Mutating a nanobody against a bacterial MoaD/ThiS family protein

The target was a bacterial MoaD/ThiS family protein: MQIVLRSNFDIAGMQGGDTVELREGASVRSLLDLVAQRCQLTLIDSKSGQIKGSDFTIILNGKEYPFWPQGLATPLQDADVVQILVMPLAGG

The starting nanobody, numbered sequentially along its chain: EVQLLESGGGLVQAGDSLRLSCAASGRTDDLVLTGWFRQAPGKEREFVAAISSSGGSTYYADSVKGRFTISRDNAKNTVYLQMNSLKPEDTAIYYCAAALLAITKGVYSPGIYDYWGQGTQVTVSS

All structures and effects on binding here were computational predictions, and none was measured.

The first mutant carried I103L and K105R in CDR3 and, if tested, was expected to come out behind the starting design, which stayed the reference. Binder I103 had packed against target I11, M14, D18 and V20, while K105 lay against target D18 and hydrogen-bonded to it through the backbone. The mutant could not be placed reliably. Both swaps preserved chemical character, so side-chain shape may have mattered here.

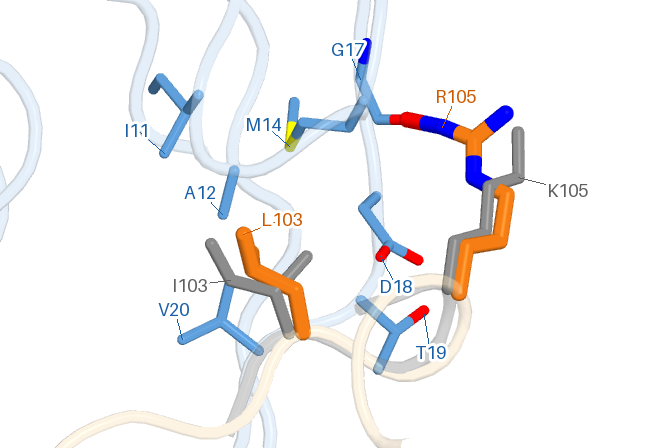
I103L and K105R near target I11, M14, D18 and V20, with old side chains gray, new ones orange and target residues blue. Each close-up shows one of several predicted models, with close polar atoms joined by dashes; the text follows the consensus of the predictions, so the two can differ.

L100D with L101P was probably a worse binder, and the pair was dropped. These CDR3 leucines had covered a hydrophobic patch, L100 touching target L34 and L101 reaching target V20, L22, L34 and R38. No dependable binding position emerged. Aspartate puts a charge against a greasy surface and proline restricts the backbone, so either could have been responsible.

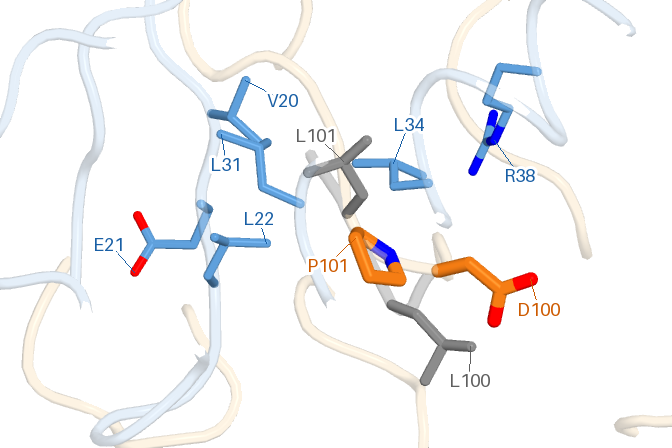
L100D and L101P near target V20, L22, L34 and R38.

With S54R and L100F in place, the target was predicted to be engaged less well than by the reference. Binder S54 in CDR2 had only grazed target E21, and L100 had rested on target L34. Arginine might seem a natural partner for that glutamate, but the mutant's placement was too uncertain to show a salt bridge or to say whether the phenylalanine fitted.

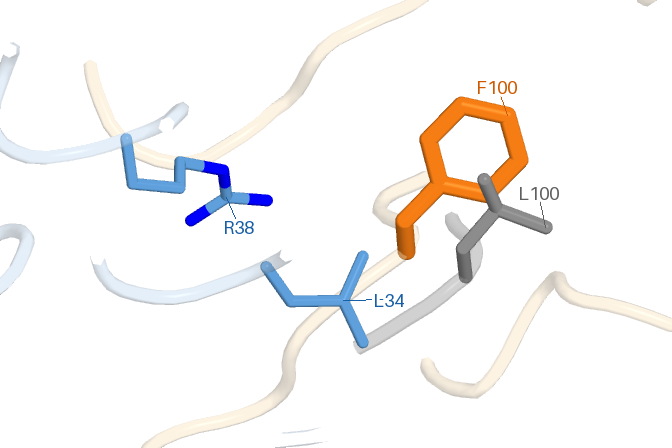
L100F near target L34 and R38.

When it came to L100D with A102P, predicted binding got worse, again without a trustworthy pose. Binder A102 had made a backbone-to-backbone hydrogen bond with E21, on a target strand. Proline has no amide hydrogen to donate and suits strand pairing poorly, which offered one explanation. The aspartate also replaced the leucine on target L34, so the effects could not be separated.

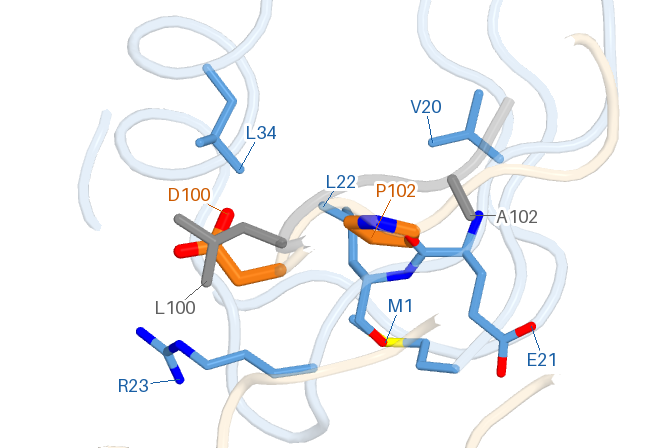
A102P and L100D near target E21 and L34, with the mutant laid onto the earlier design's pose.

L101I with G106L was expected to come out far ahead in a test, and it became the reference. Binder I101 kept the packing on target V20, L22, L34 and R38, though the backbone hydrogen bond to R38 disappeared. Binder G106 had hardly reached target A12, whereas leucine packed on both A12 and G13. Elsewhere, binder V32 picked up target R23 and I103 lost target I11. Covering the extra loop surface was a plausible source of the gain, but neither mutation was tried alone.

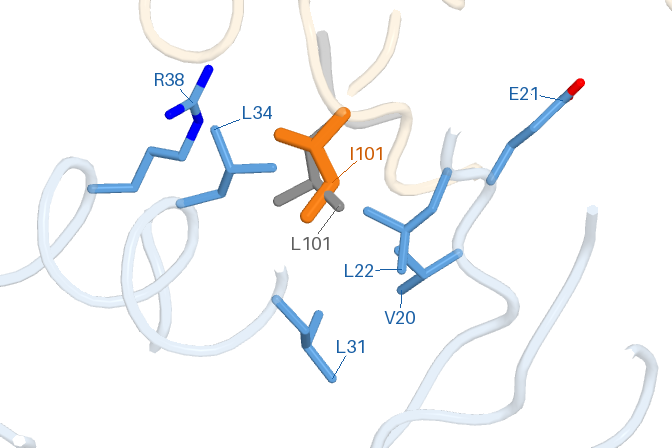
L101I among target V20, L22, L31, L34 and R38.

L100R with A102L was probably a better binder and took over as the reference. Binder R100 still packed on target L34 and added a hydrogen bond to target Q37, as suits a long side chain with a polar tip. L102 kept the backbone bond to target E21 and now packed against it too. Together these apparently outweighed the nearby like charge of target R38, the loss of binder T104's hydrogen bonds to target T19, and the loss of V32's contact with target R23.

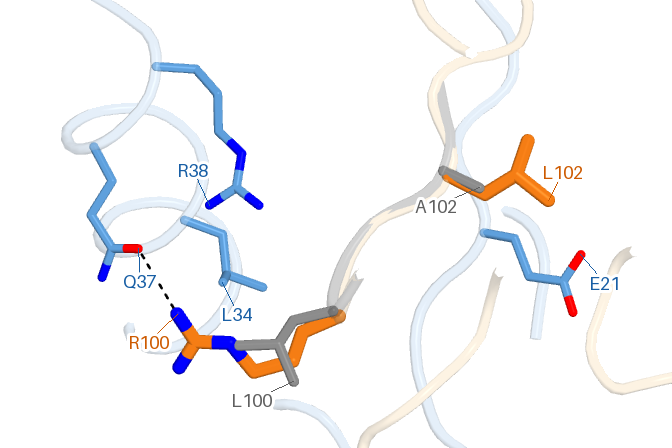
L100R and A102L near target E21, L34, Q37 and R38.

With D30G, R100K and D114N in place, modelled engagement was far worse, and no reliable pose remained. Binder D30 in CDR1 had formed a salt bridge with target R23, and D114 in CDR3 had formed one with target R38. Both charges were removed at once, along with the arginine that reached target Q37. Losing the acidic partners of these target arginines seemed a likely cause.

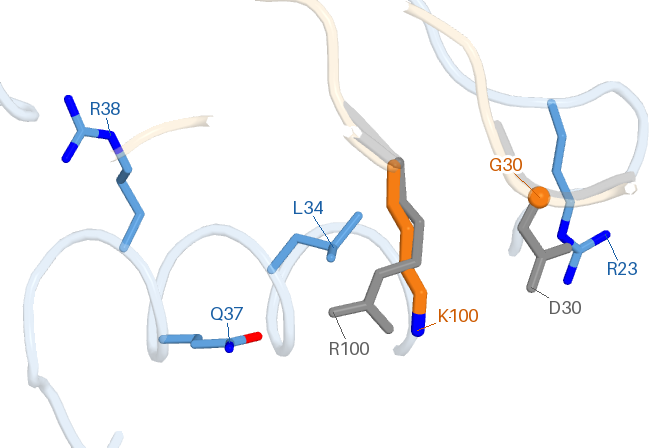
R100K and D30G near target R23, L34, Q37 and R38.

For L102S with D114Q, predicted binding got much worse, and the complex could not be modelled with confidence. Serine offered little to replace binder L102's packing on target E21, although small alanine had been tolerated there earlier. Glutamine can hydrogen-bond but lacks the charge with which binder D114 had paired with target R38, adding to the suspicion that this salt bridge mattered.

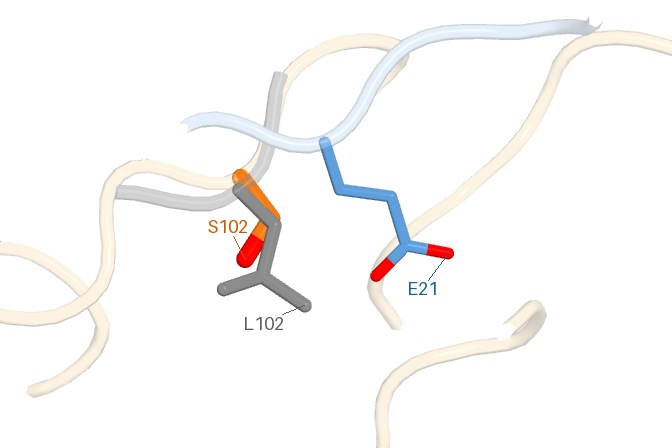
L102S beside target E21.

V32Y, R100L and L106A together were expected to fall far behind the reference. Binder V32 in CDR1 had sat against target E21 and L22, where tyrosine may have been too bulky. The other mutations removed the side chain that bonded to target Q37 and trimmed the one covering target A12 and G13. With no credible pose, and with leucine at 100 already seen in earlier references, the cause stayed uncertain.

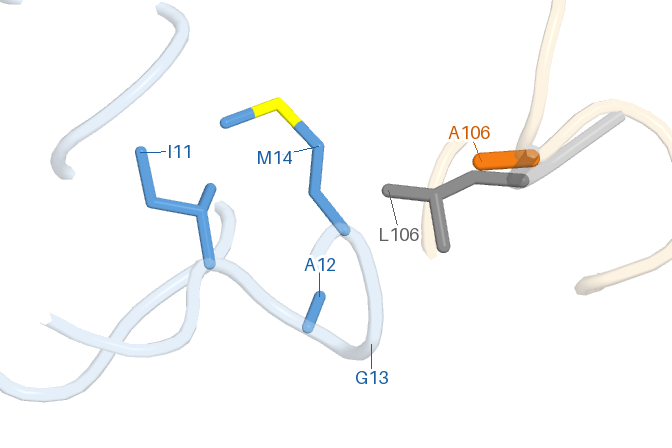
L106A near target A12 and G13, with the mutant laid onto the earlier design's pose.

G56R with I112L was probably a neutral change, and the reference was kept. Binder position 56 in CDR2 made no consistent contact as either glycine or arginine. Position 112 in CDR3 hydrogen-bonded to target R38 through its backbone, which leucine did just as isoleucine had.

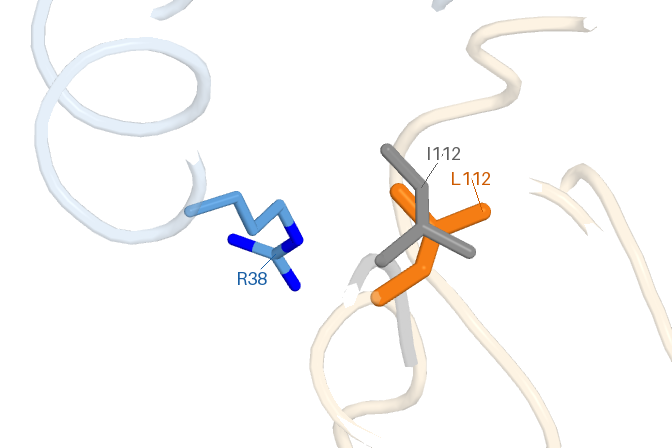
I112L beside target R38.

With V32T, L102I and I103Y in place, the target was predicted to be engaged far less well, and the binder's position was unresolved. Threonine put a hydroxyl where binder V32 had packed on target E21 and L22. Isoleucine moved the branch point of residue 102, next to target E21. Tyrosine brought a large ring where binder I103 had fitted against target M14, D18 and V20. Any of these could have disturbed the fit.

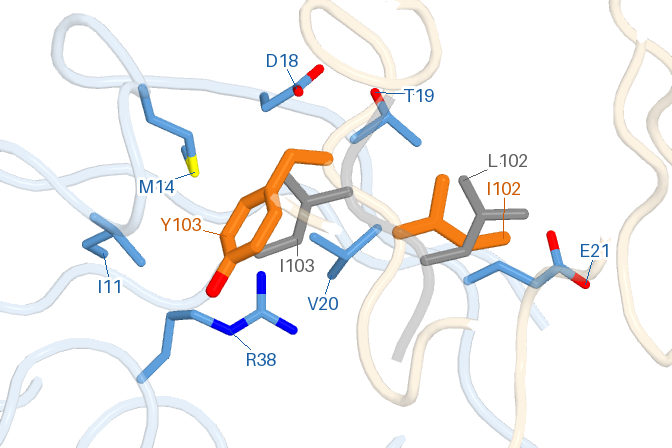
I103Y and L102I near target M14, D18, V20 and E21.

As for I101L, K105G and D114Q, predicted binding dropped sharply and no convincing pose was found. Leucine at 101 had been accommodated in the starting design, which made the other two more suspect. In the reference, binder K105 hydrogen-bonded to the backbone of target M14 and G17, packed on M14 and D18, and bonded to D18 through its own backbone. Glycine removed that whole side chain, while D114Q again took away the charge facing target R38.

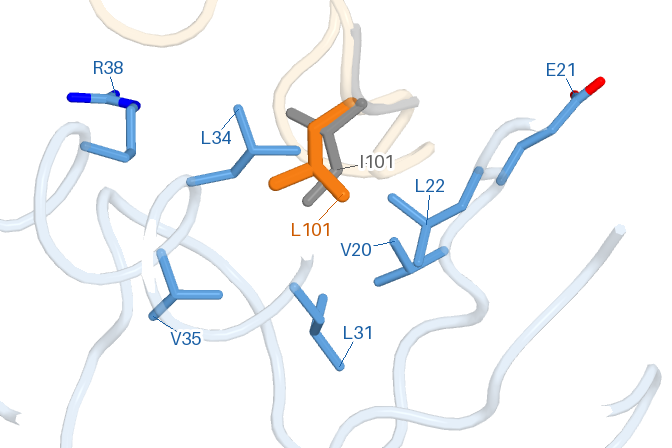
I101L among target V20, L22, L34 and R38.

If tested, S54R with G111S and I112Y was expected to finish far behind. Binder Y112 gained packing on target A12 and R38 and kept its backbone bond. However, R54 only brushed target E24, and S111 lost glycine's faint contact with target R38. Further along CDR3, T104 and K105 lost their backbone bonds to target D18, and K105 lost its bond to target G17. The new packing may have come at the cost of the loop's seating.

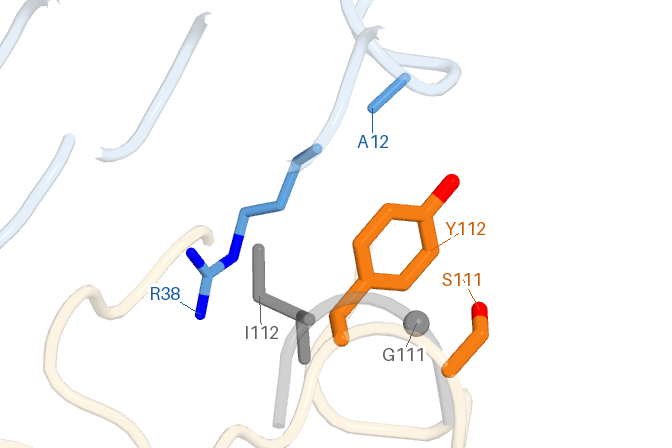
I112Y and G111S near target A12 and R38.

D29N with R100K probably made little difference to binding, so the reference stood. Binder residue 29 in CDR1 only skimmed target R23 either way. K100 kept the packing on target L34 and gave up both the hydrogen bond to target Q37 and the close approach to target R38, changes that may have cancelled. This suggested that the earlier drop with D30G, R100K and D114N came mainly from losing one or both aspartates.

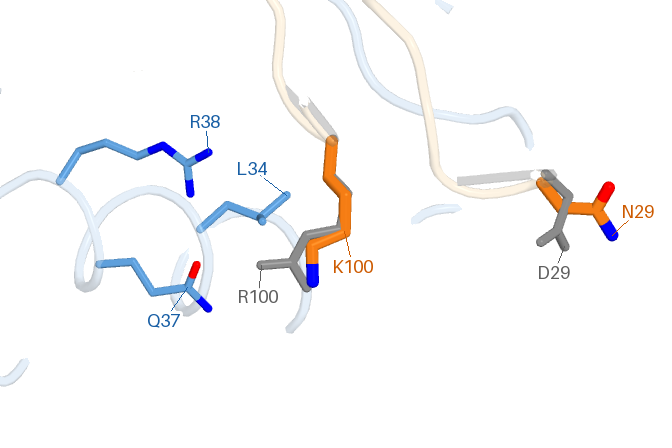
R100K and D29N, shown with target L34, Q37 and R38.

With I101F and T104E in place, modelled engagement was far poorer. Binder F101 still packed on target V20, L22 and L34 but lost R38. E104 made no stable contact where threonine had bonded through its backbone to target D18, and binder K105 lost its bond to target G17 and its backbone bond to D18. The ring may have displaced the loop, or the glutamate may have been repelled by D18.

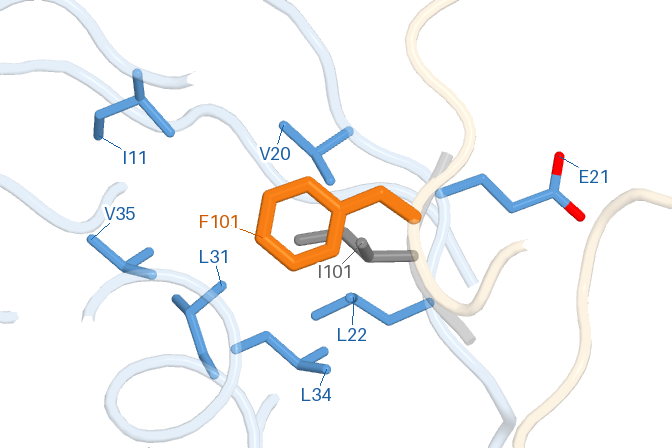
I101F near target V20, L22, L31 and L34.

When it came to D29F, T104P and I112L, predicted binding improved, and this mutant became the reference. Binder F29 packed on target R23, as aromatic rings often do with arginine, and V32 regained its contact there. P104 traded a backbone hydrogen bond to target D18 for packing against it, and may have stiffened the loop in a useful shape. L112 kept its bond to target R38. Since I112L had appeared in a neutral mutant, the other two were the likelier contributors.

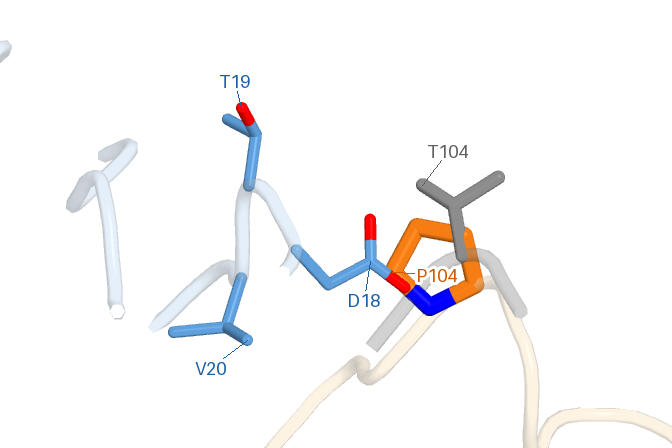
T104P beside target D18, T19 and V20.

G111R with L112Y was expected to come out behind and was not kept. Binder R111 only grazed target Q40, in place of glycine's slight touch on target R38. Y112 again added packing on target A12 and R38, and again binder K105 lost its backbone bond to target D18. The repeat hinted that tyrosine shifted the loop, although position 111 had changed both times.

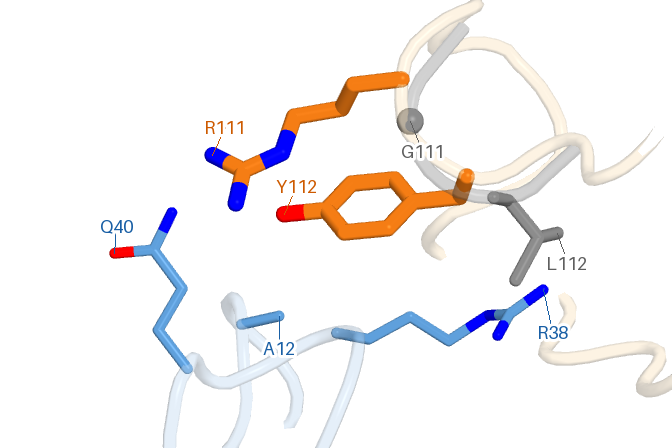
L112Y and G111R near target A12, R38 and Q40.

F29W, S52Y and L106K made what was probably a far worse binder, with no dependable pose. Tryptophan enlarged the ring on target R23, tyrosine added bulk where binder S52 in CDR2 had scarcely met target E21, and lysine put a charge where binder L106 had packed on target A12. Crowding and the lost hydrophobic contact were both possible explanations.

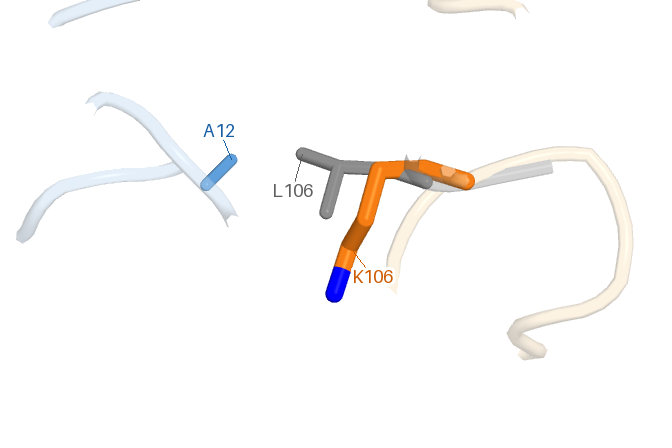
L106K beside target A12.

The best design overall carried D29F, L100R, L101I, A102L, T104P, G106L and I112L. It was predicted to bind far better than the start, with moderate confidence in its modelled interface: EVQLLESGGGLVQAGDSLRLSCAASGRTFDLVLTGWFRQAPGKEREFVAAISSSGGSTYYADSVKGRFTISRDNAKNTVYLQMNSLKPEDTAIYYCAAARILIPKLVYSPGLYDYWGQGTQVTVSS

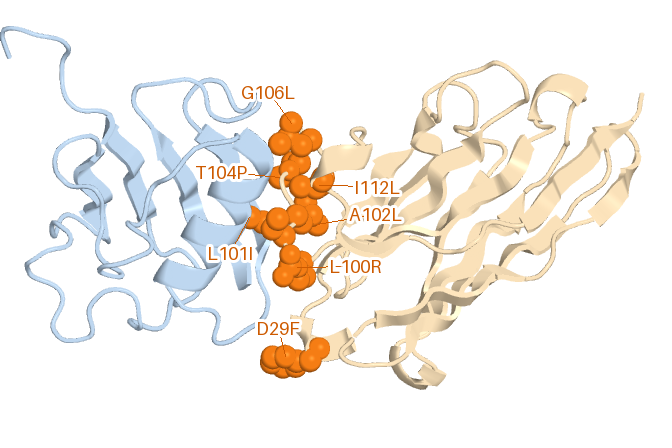
The whole final complex, with the target pale blue, the binder pale orange and side chains that differ from the start as orange spheres.

The predictions favored an interface carried mostly by CDR3, with aliphatic side chains at its center: isoleucine at binder 101 on target V20, L22, L34 and R38, leucine at 102 alongside target E21 with its backbone bond intact, and isoleucine at 103 on target M14 and V20. Around these, they favored arginine or lysine at 100 over target L34, proline at 104 against target D18, lysine at 105 reaching the backbone of target M14 and G17, and leucine at 106 on target A12. Leucine or isoleucine served at 112, where the backbone made the contact. At the edges, they favored aspartates at binder 30 and 114 for target R23 and R38, with phenylalanine at 29 and valine at 32 packing around R23.

The predictions went against mutants that removed those aspartates or the lysine at 105, put proline at 101 or 102, placed an acid at 100 or 104, or put aromatic rings at 32, 100, 101, 103 or 112. Larger CDR2 side chains brought no predicted gain. Because every mutation came with others, these preferences were best read as inferences from combinations.